# Nanobody design against an S4 domain protein

The target is an RNA-binding S4 domain-containing protein from Acidaminococcus fermentans, possibly just one domain of it. The site spans several strands and their neighboring loops, mixing hydrophobic and charged side chains.

Target sequence: MSIGAAPVSASFAALNDIPPREERVKEIKTTVPSLRLDVVAAAGYGVSRTRMSDEIAADKIKVNWQGAKNSSQPIKAGDIISMRGRGRVEVCEIIGQTKKGRISILLKRFI

Starting nanobody: EVQLVESGGGLVQAGGSLRLSCAASGSYSTRFMSRWYRQAPGKQRELVASIFSNGRTDYVDSVKGRFTISRDNAENTLYLQMNSLKPEDTAVYYCWDVDKRRSGREYWGQGTQVTVSS

Computed backbone of the complex, before any changes:
């Protein structure tokens, strides 16, 4: 790290002034077998549950800006999940249960 | 740019109350959540309370029933009402906010000291 890092920071601040892109949101209505982090995040990111478990173990997943505790961490409406390099998933609503015991949820994927 | 400024800290006797305020100088267009954290001398900063965009609140167990987080969107101000204060609540209290814009940029206040004497 060089002594001149501060000028580089000012350069990055200028790039960070790009207007927000709130319209880049994808709604996902789906069912999941449980409200575990690995299950809900896998559904939100469109990846396998096994891959999601690996990302959690590698500390690449945060829930509400805190490192994920484990794959079985319970998820509630309002929670925000993030994966490094893949954006955020908001858990908008826990809609209800199906007759087979799956849980209907509404997610928003921020790209 | 958003700036967060805490106020309302001070010295209070055990059993007393304080209300912390966190004024934001900018306007948030969308928010994910707001929080209060605290840091006692020689300890790691810890989460105290959260308020989510849907109005849900969460608290660390040690403050449940005693502290209340709230937000006044018209005044752009976050509050922490602290009742039944204990010496263990002595810490610097920080407000924290995160904006949906700019990939969820985090903003921190400078902190306000709360000291609870026995």

Numbering runs sequentially along each chain, without an antibody scheme. All structures and outcomes here are computed predictions, untested by experiment. Each trial makes one or more swaps in the parent sequence, meaning the best nanobody so far.

## 1. Arg56Thr

Arg56Thr is predicted to be highly damaging. In CDR2, Arg56 lies against target Lys76, hydrogen bonds to the Ala77 backbone and forms a salt bridge with Asp79. Threonine has neither the reach nor the charge for that job, which may be why the variant cannot be placed reliably.

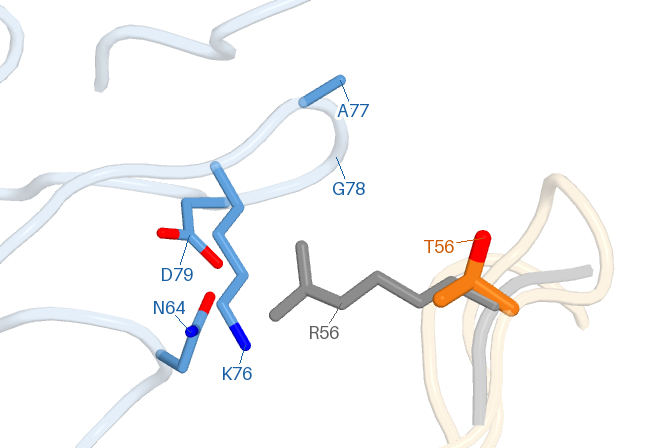
Arg56Thr overlaid on the parent pose near target Lys76, Ala77 and Asp79, with the old side chain gray, the new one orange and target residues blue. Only one of the repeated predictions is pictured each time, with dashes for its possible hydrogen bonds; the discussion ignores those that don't recur across predictions.

## 2. Phe32Pro

Phe32Pro is expected to reduce affinity sharply. This CDR1 ring rests on target Trp65, Ile80, Arg88 and Phe110. With proline, no dependable binding mode emerges, plausibly because it covers far less surface and constrains the loop.

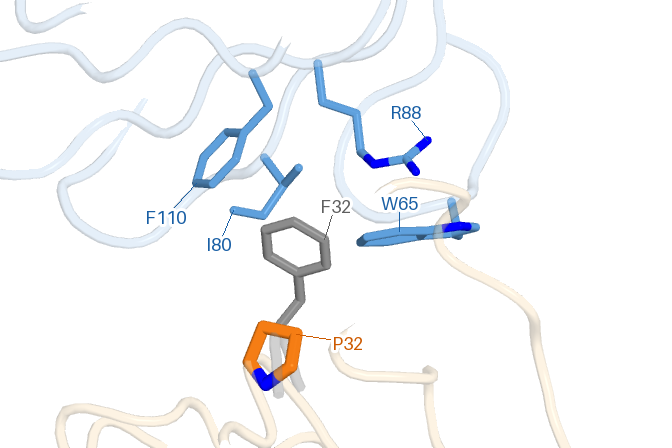
Phe32Pro overlaid on the parent pose beside target Trp65, Ile80, Arg88 and Phe110.

## 3. Tyr28Met

Tyr28Met is predicted to be advantageous and joins the parent sequence. Neither residue at this CDR1 position keeps in contact with the target. Binder Ser53 gains a hydrogen bond to target Glu90, so the benefit may be indirect, but the contacts do not show how it arises.

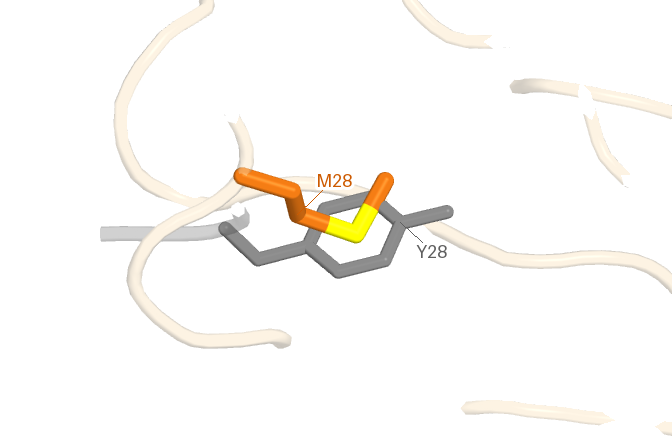
Tyr28Met with the old binder overlaid on the new pose and no target residue close enough to draw.

## 4. Arg56Tyr

For Arg56Tyr, the predicted damage is severe. The complex becomes uncertain, so no new contacts can be assigned. Tyrosine is large and can donate a hydrogen bond, but it cannot replace the salt bridge to target Asp79.

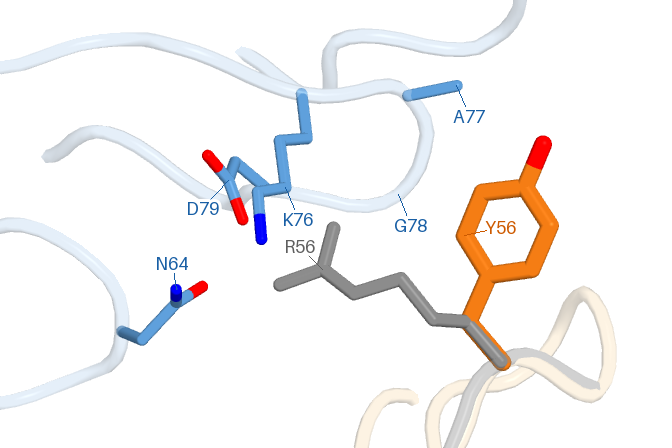
Arg56Tyr overlaid on the parent pose near target Lys76, Ala77 and Asp79.

## 5. Phe32Trp + Asp58Glu

Together, Phe32Trp + Asp58Glu are expected to enhance affinity, and both carry forward. Trp32 retains the phenylalanine's four packing partners and adds a hydrogen bond to target Glu90, presumably through its indole NH, while binder Ser53 loses its bond to that residue. In CDR2, Glu58 grazes target Lys76, where the shorter aspartate made no lasting contact. Either swap could be responsible for the gain.

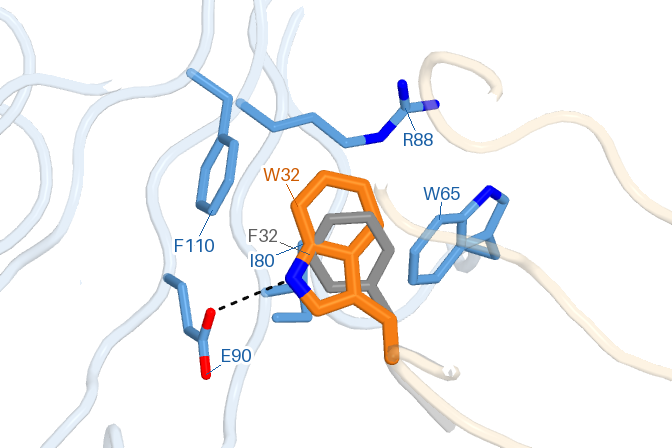
Phe32Trp among target Trp65, Ile80, Arg88, Glu90 and Phe110.

## 6. Trp32Asn + Asn54Trp

Trp32Asn + Asn54Trp is predicted to be very damaging, leaving no trustworthy pose. One swap removes the large ring from the target's Trp65 patch. The other puts bulk where CDR2's Asn54 hydrogen bonds to the backbone of target Ala77. Their effects cannot be separated.

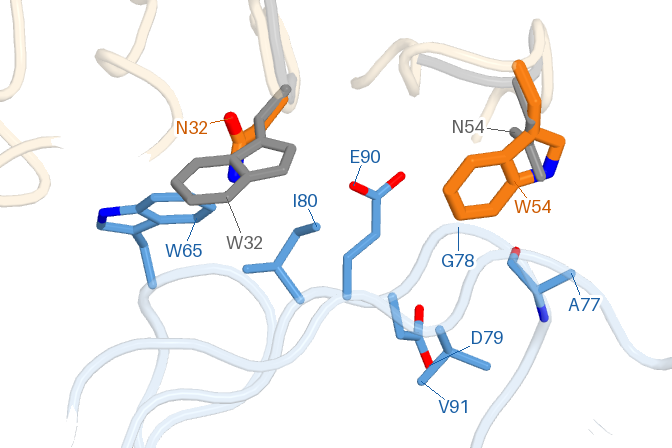
Trp32Asn + Asn54Trp overlaid on the parent pose near target Trp65, Ala77, Ile80 and Glu90.

## 7. Lys100Arg

Lys100Arg is predicted to be tolerated, with little change, so the parent sequence keeps lysine. Both CDR3 side chains lean on target Phe110, but arginine loses the salt bridge to Glu90. That pairing seems dispensable in this setting.

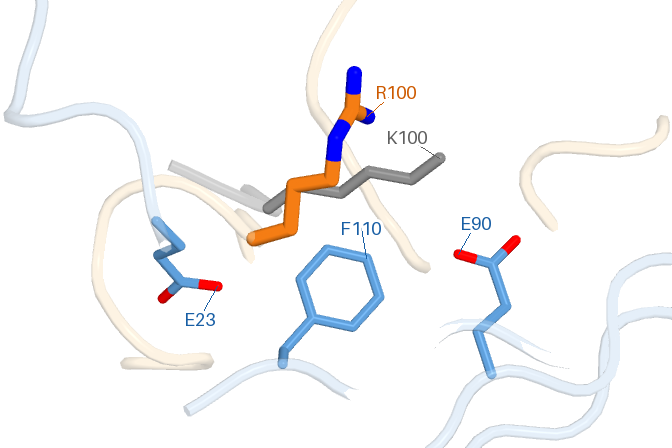
Lys100Arg near target Glu23, Glu90 and Phe110.

## 8. Arg35Gly + Phe52Leu

A large drop in affinity is expected from Arg35Gly + Phe52Leu. Glycine in CDR1 gives up Arg35's hydrogen bond to the backbone of target Asn64. In CDR2, leucine still touches target Gly78 but loses the phenylalanine's contact with Asn64. Binder Gly104 also loses its backbone bond to target Trp65, and new packing between binder Leu47 and target Gln66 apparently cannot compensate.

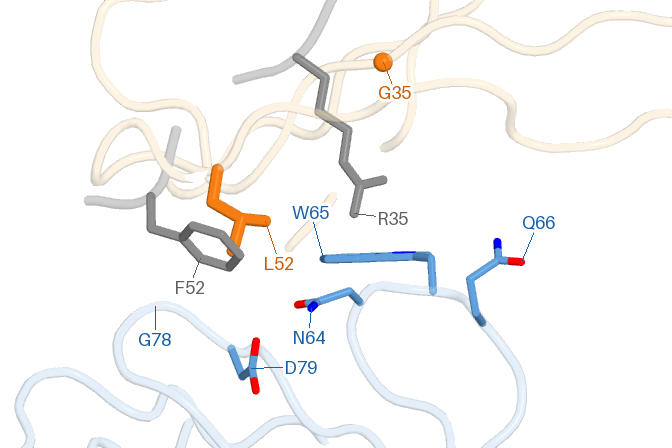
Arg35Gly + Phe52Leu beside target Asn64, Trp65, Gln66 and Gly78.

## 9. Arg35His

Arg35His is predicted to be strongly damaging, and its placement on the target is unreliable. Histidine is shorter and mostly neutral, so it probably cannot reproduce arginine's bond to the target's Asn64 backbone. Position 35 therefore looks sensitive even with Phe52 intact.

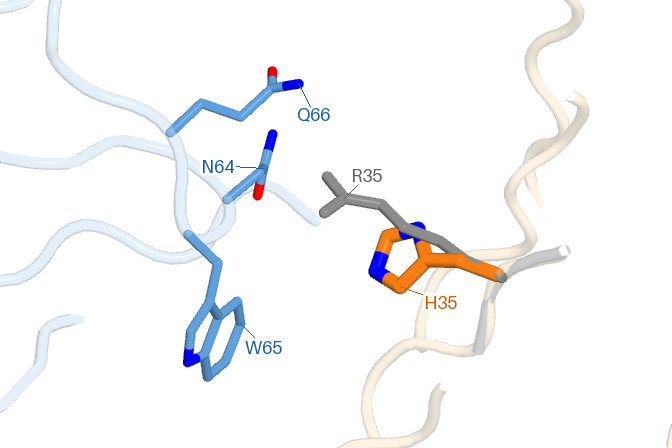
Arg35His overlaid on the parent pose near target Asn64, Trp65 and Gln66.

## 10. Arg56Asp + Gly104Pro

Arg56Asp + Gly104Pro is expected to reduce affinity greatly. No convincing complex forms in the prediction. Aspartate would face target Asp79 with a like charge, while proline stiffens CDR3 where Gly104 makes its backbone bond to target Trp65. Either could be disruptive.

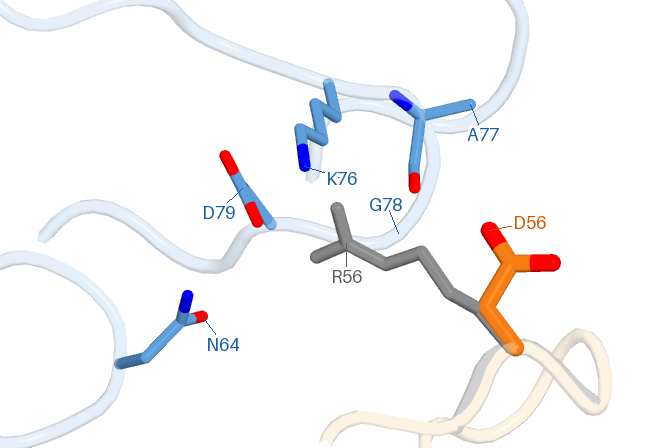
Arg56Asp overlaid on the parent pose near target Lys76, Ala77 and Asp79.

## 11. Ser103Arg

Ser103Arg is predicted to be tolerated but brings no clear gain and is not kept. The hydrogen bond from this CDR3 position to target Arg88 survives, as it uses the binder's backbone. The new arginine packs against target Arg21, and binder Arg102 gains a bond to the backbone of target Ile18. Repulsion from Arg21 may offset these additions.

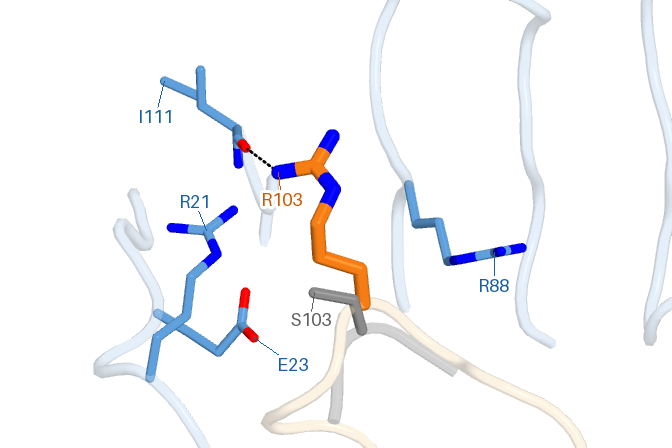
Ser103Arg near target Arg21, Glu23 and Arg88.

## 12. Trp32Ile

With Trp32Ile, affinity is expected to fall steeply. Isoleucine still meets target Trp65 and Ile80 but loses Arg88, Phe110 and the Glu90 hydrogen bond. Binder Phe52 and Ser103 also lose their contacts with target Gly78 and Arg88, respectively. Hydrophobicity alone seems insufficient without a broad ring.

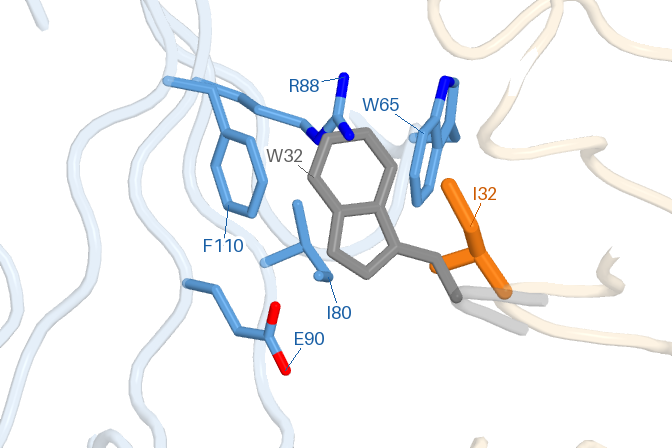
Trp32Ile among target Trp65, Ile80, Arg88, Glu90 and Phe110.

## 13. Asn54Arg

Asn54Arg is predicted to be seriously damaging. The longer side chain bonds to the backbone of target Cys92 instead of Ala77. Binder Glu58 gains a salt bridge with target Lys76 but also sits near the like-charged Asp79, and binder Gly104 loses its bond to target Trp65. The compact asparagine may simply fit better.

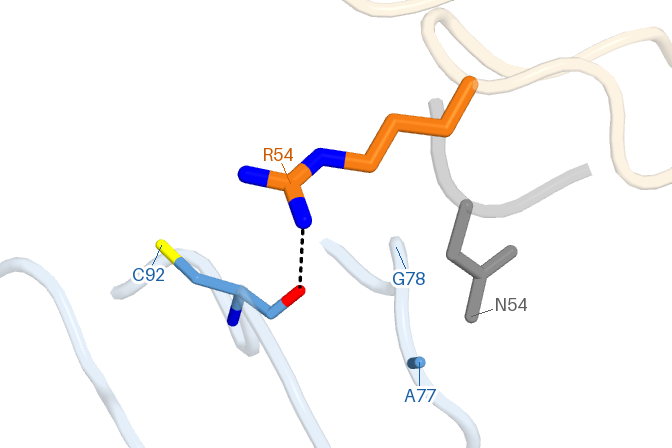
Asn54Arg near target Ala77, Gly78 and Cys92.

## 14. Met33Leu

Met33Leu is expected to enhance affinity and enters the parent sequence. Like methionine, this CDR1 leucine sits against target Asn64 and Trp65, but the pose shifts. Binder Trp32 now also packs against target Glu90, and binder Lys100 gains packing and a salt bridge with target Glu23. The branched side chain may seat the nanobody more favorably.

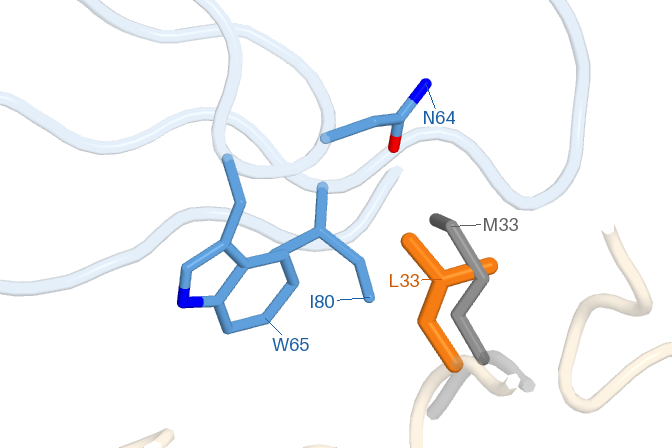
Met33Leu beside target Asn64, Trp65 and Ile80.

## 15. Trp32Ile

On the Leu33 background, Trp32Ile is predicted to be highly damaging once more. The pose moves, and of tryptophan's five target partners, isoleucine keeps only Trp65. Binder Lys100 loses its salt bridge to target Glu90, and binder Arg101 its bonds to the backbone of target Arg21. The ring may thus help position CDR3 too.

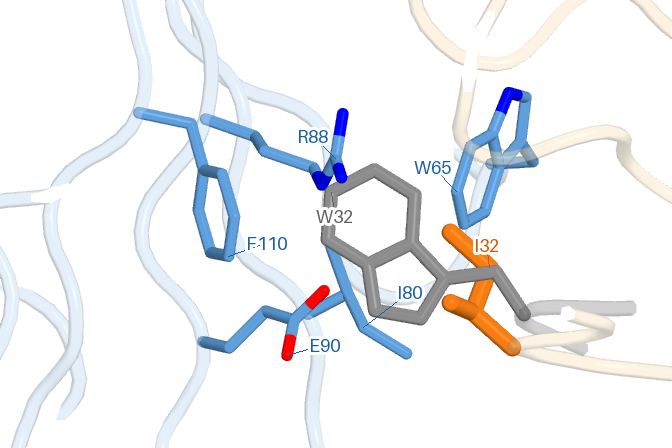
Trp32Ile near target Trp65, Ile80, Arg88, Glu90 and Phe110.

## 16. Arg102Lys + Gly104Lys

Arg102Lys + Gly104Lys, both in CDR3, are expected to reduce affinity substantially. Arg102 packs against target Ile18 and Pro20 and bonds to the Ile18 backbone, whereas lysine makes no stable contact. Lys104 only brushes target Arg88, without glycine's backbone bond to Trp65. The pose shifts, costing binder Trp32 its bond to target Glu90 and binder Lys100 its hold on target Glu23. Neither swap can be singled out.

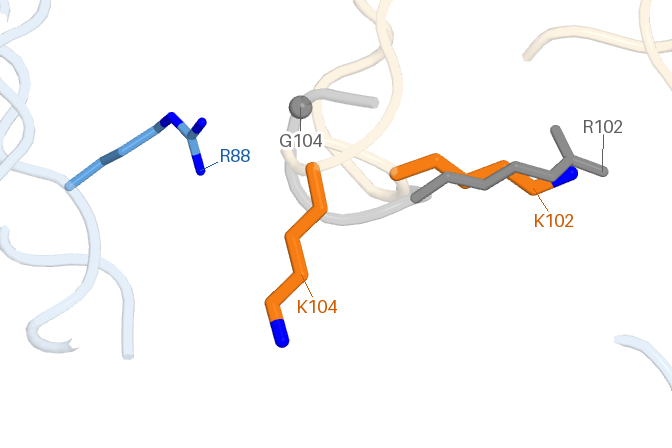
Arg102Lys + Gly104Lys near target Arg88, with the old binder overlaid on the new pose.

## 17. Arg56Leu

Heavy damage is predicted for Arg56Leu. Leucine preserves the packing against target Lys76 but drops the polar links to Ala77 and Asp79, suggesting that packing alone is not enough. Binder Trp32's packing against target Glu90 and binder Lys100's contacts with target Glu23 also disappear.

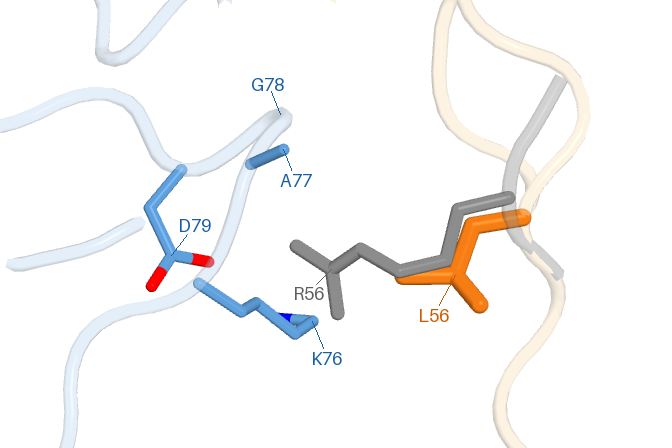
Arg56Leu near target Lys76, Ala77 and Asp79.

## 18. Arg56Lys

Arg56Lys is expected to reduce affinity drastically. Although the positive charge is conserved, the variant has no well-defined pose. Arginine's longer reach and branched guanidinium group probably let it engage target Asp79 and the Ala77 backbone together, which lysine would struggle to match.

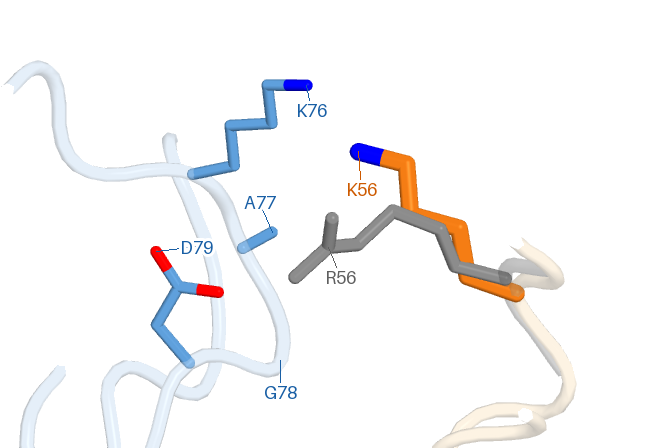
Arg56Lys overlaid on the parent pose near target Lys76, Ala77 and Asp79.

## What the predictions favor

The best design carries Tyr28Met + Phe32Trp + Met33Leu + Asp58Glu. It is predicted to be far better than the start, with a confidently modelled interface.

Final nanobody: EVQLVESGGGLVQAGGSLRLSCAASGSMSTRWLSRWYRQAPGKQRELVASIFSNGRTEYVDSVKGRFTISRDNAENTLYLQMNSLKPEDTAVYYCWDVDKRRSGREYWGQGTQVTVSS

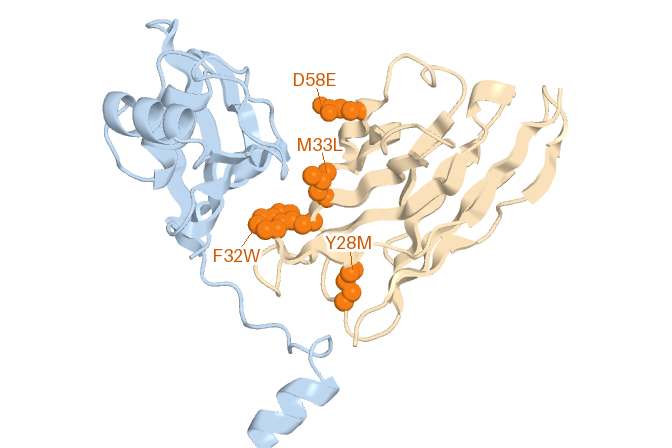
The final complex, with the target pale blue, the binder pale orange and side chains that differ from the start as orange spheres.

The predictions favor a broad aromatic at binder position 32, covering target Trp65, Ile80, Arg88 and Phe110, with tryptophan also bonding to Glu90. Binder Leu33, Trp96, Val98 and Glu106 add packing around target Trp65. Methionine is preferred to tyrosine at binder position 28, for unclear reasons.

On the polar side, they favor arginine at binder position 56 for target Ala77 and Asp79, arginine at 35 for the Asn64 backbone, and a compact asparagine at 54 for the Ala77 backbone. In the final model, binder Glu58 pairs with target Lys76, while Lys100, Arg101 and Arg102 grip the target loop from Ile18 to Glu23. Positions 100 and 103 both accept arginine.

The changes to avoid are smaller, nonaromatic residues at 32 and replacements for Arg35, Asn54 or Arg56, even one as mild as lysine at 56. Binder Phe52, Arg102 and Gly104 also seem worth keeping, though they were changed only alongside other swaps.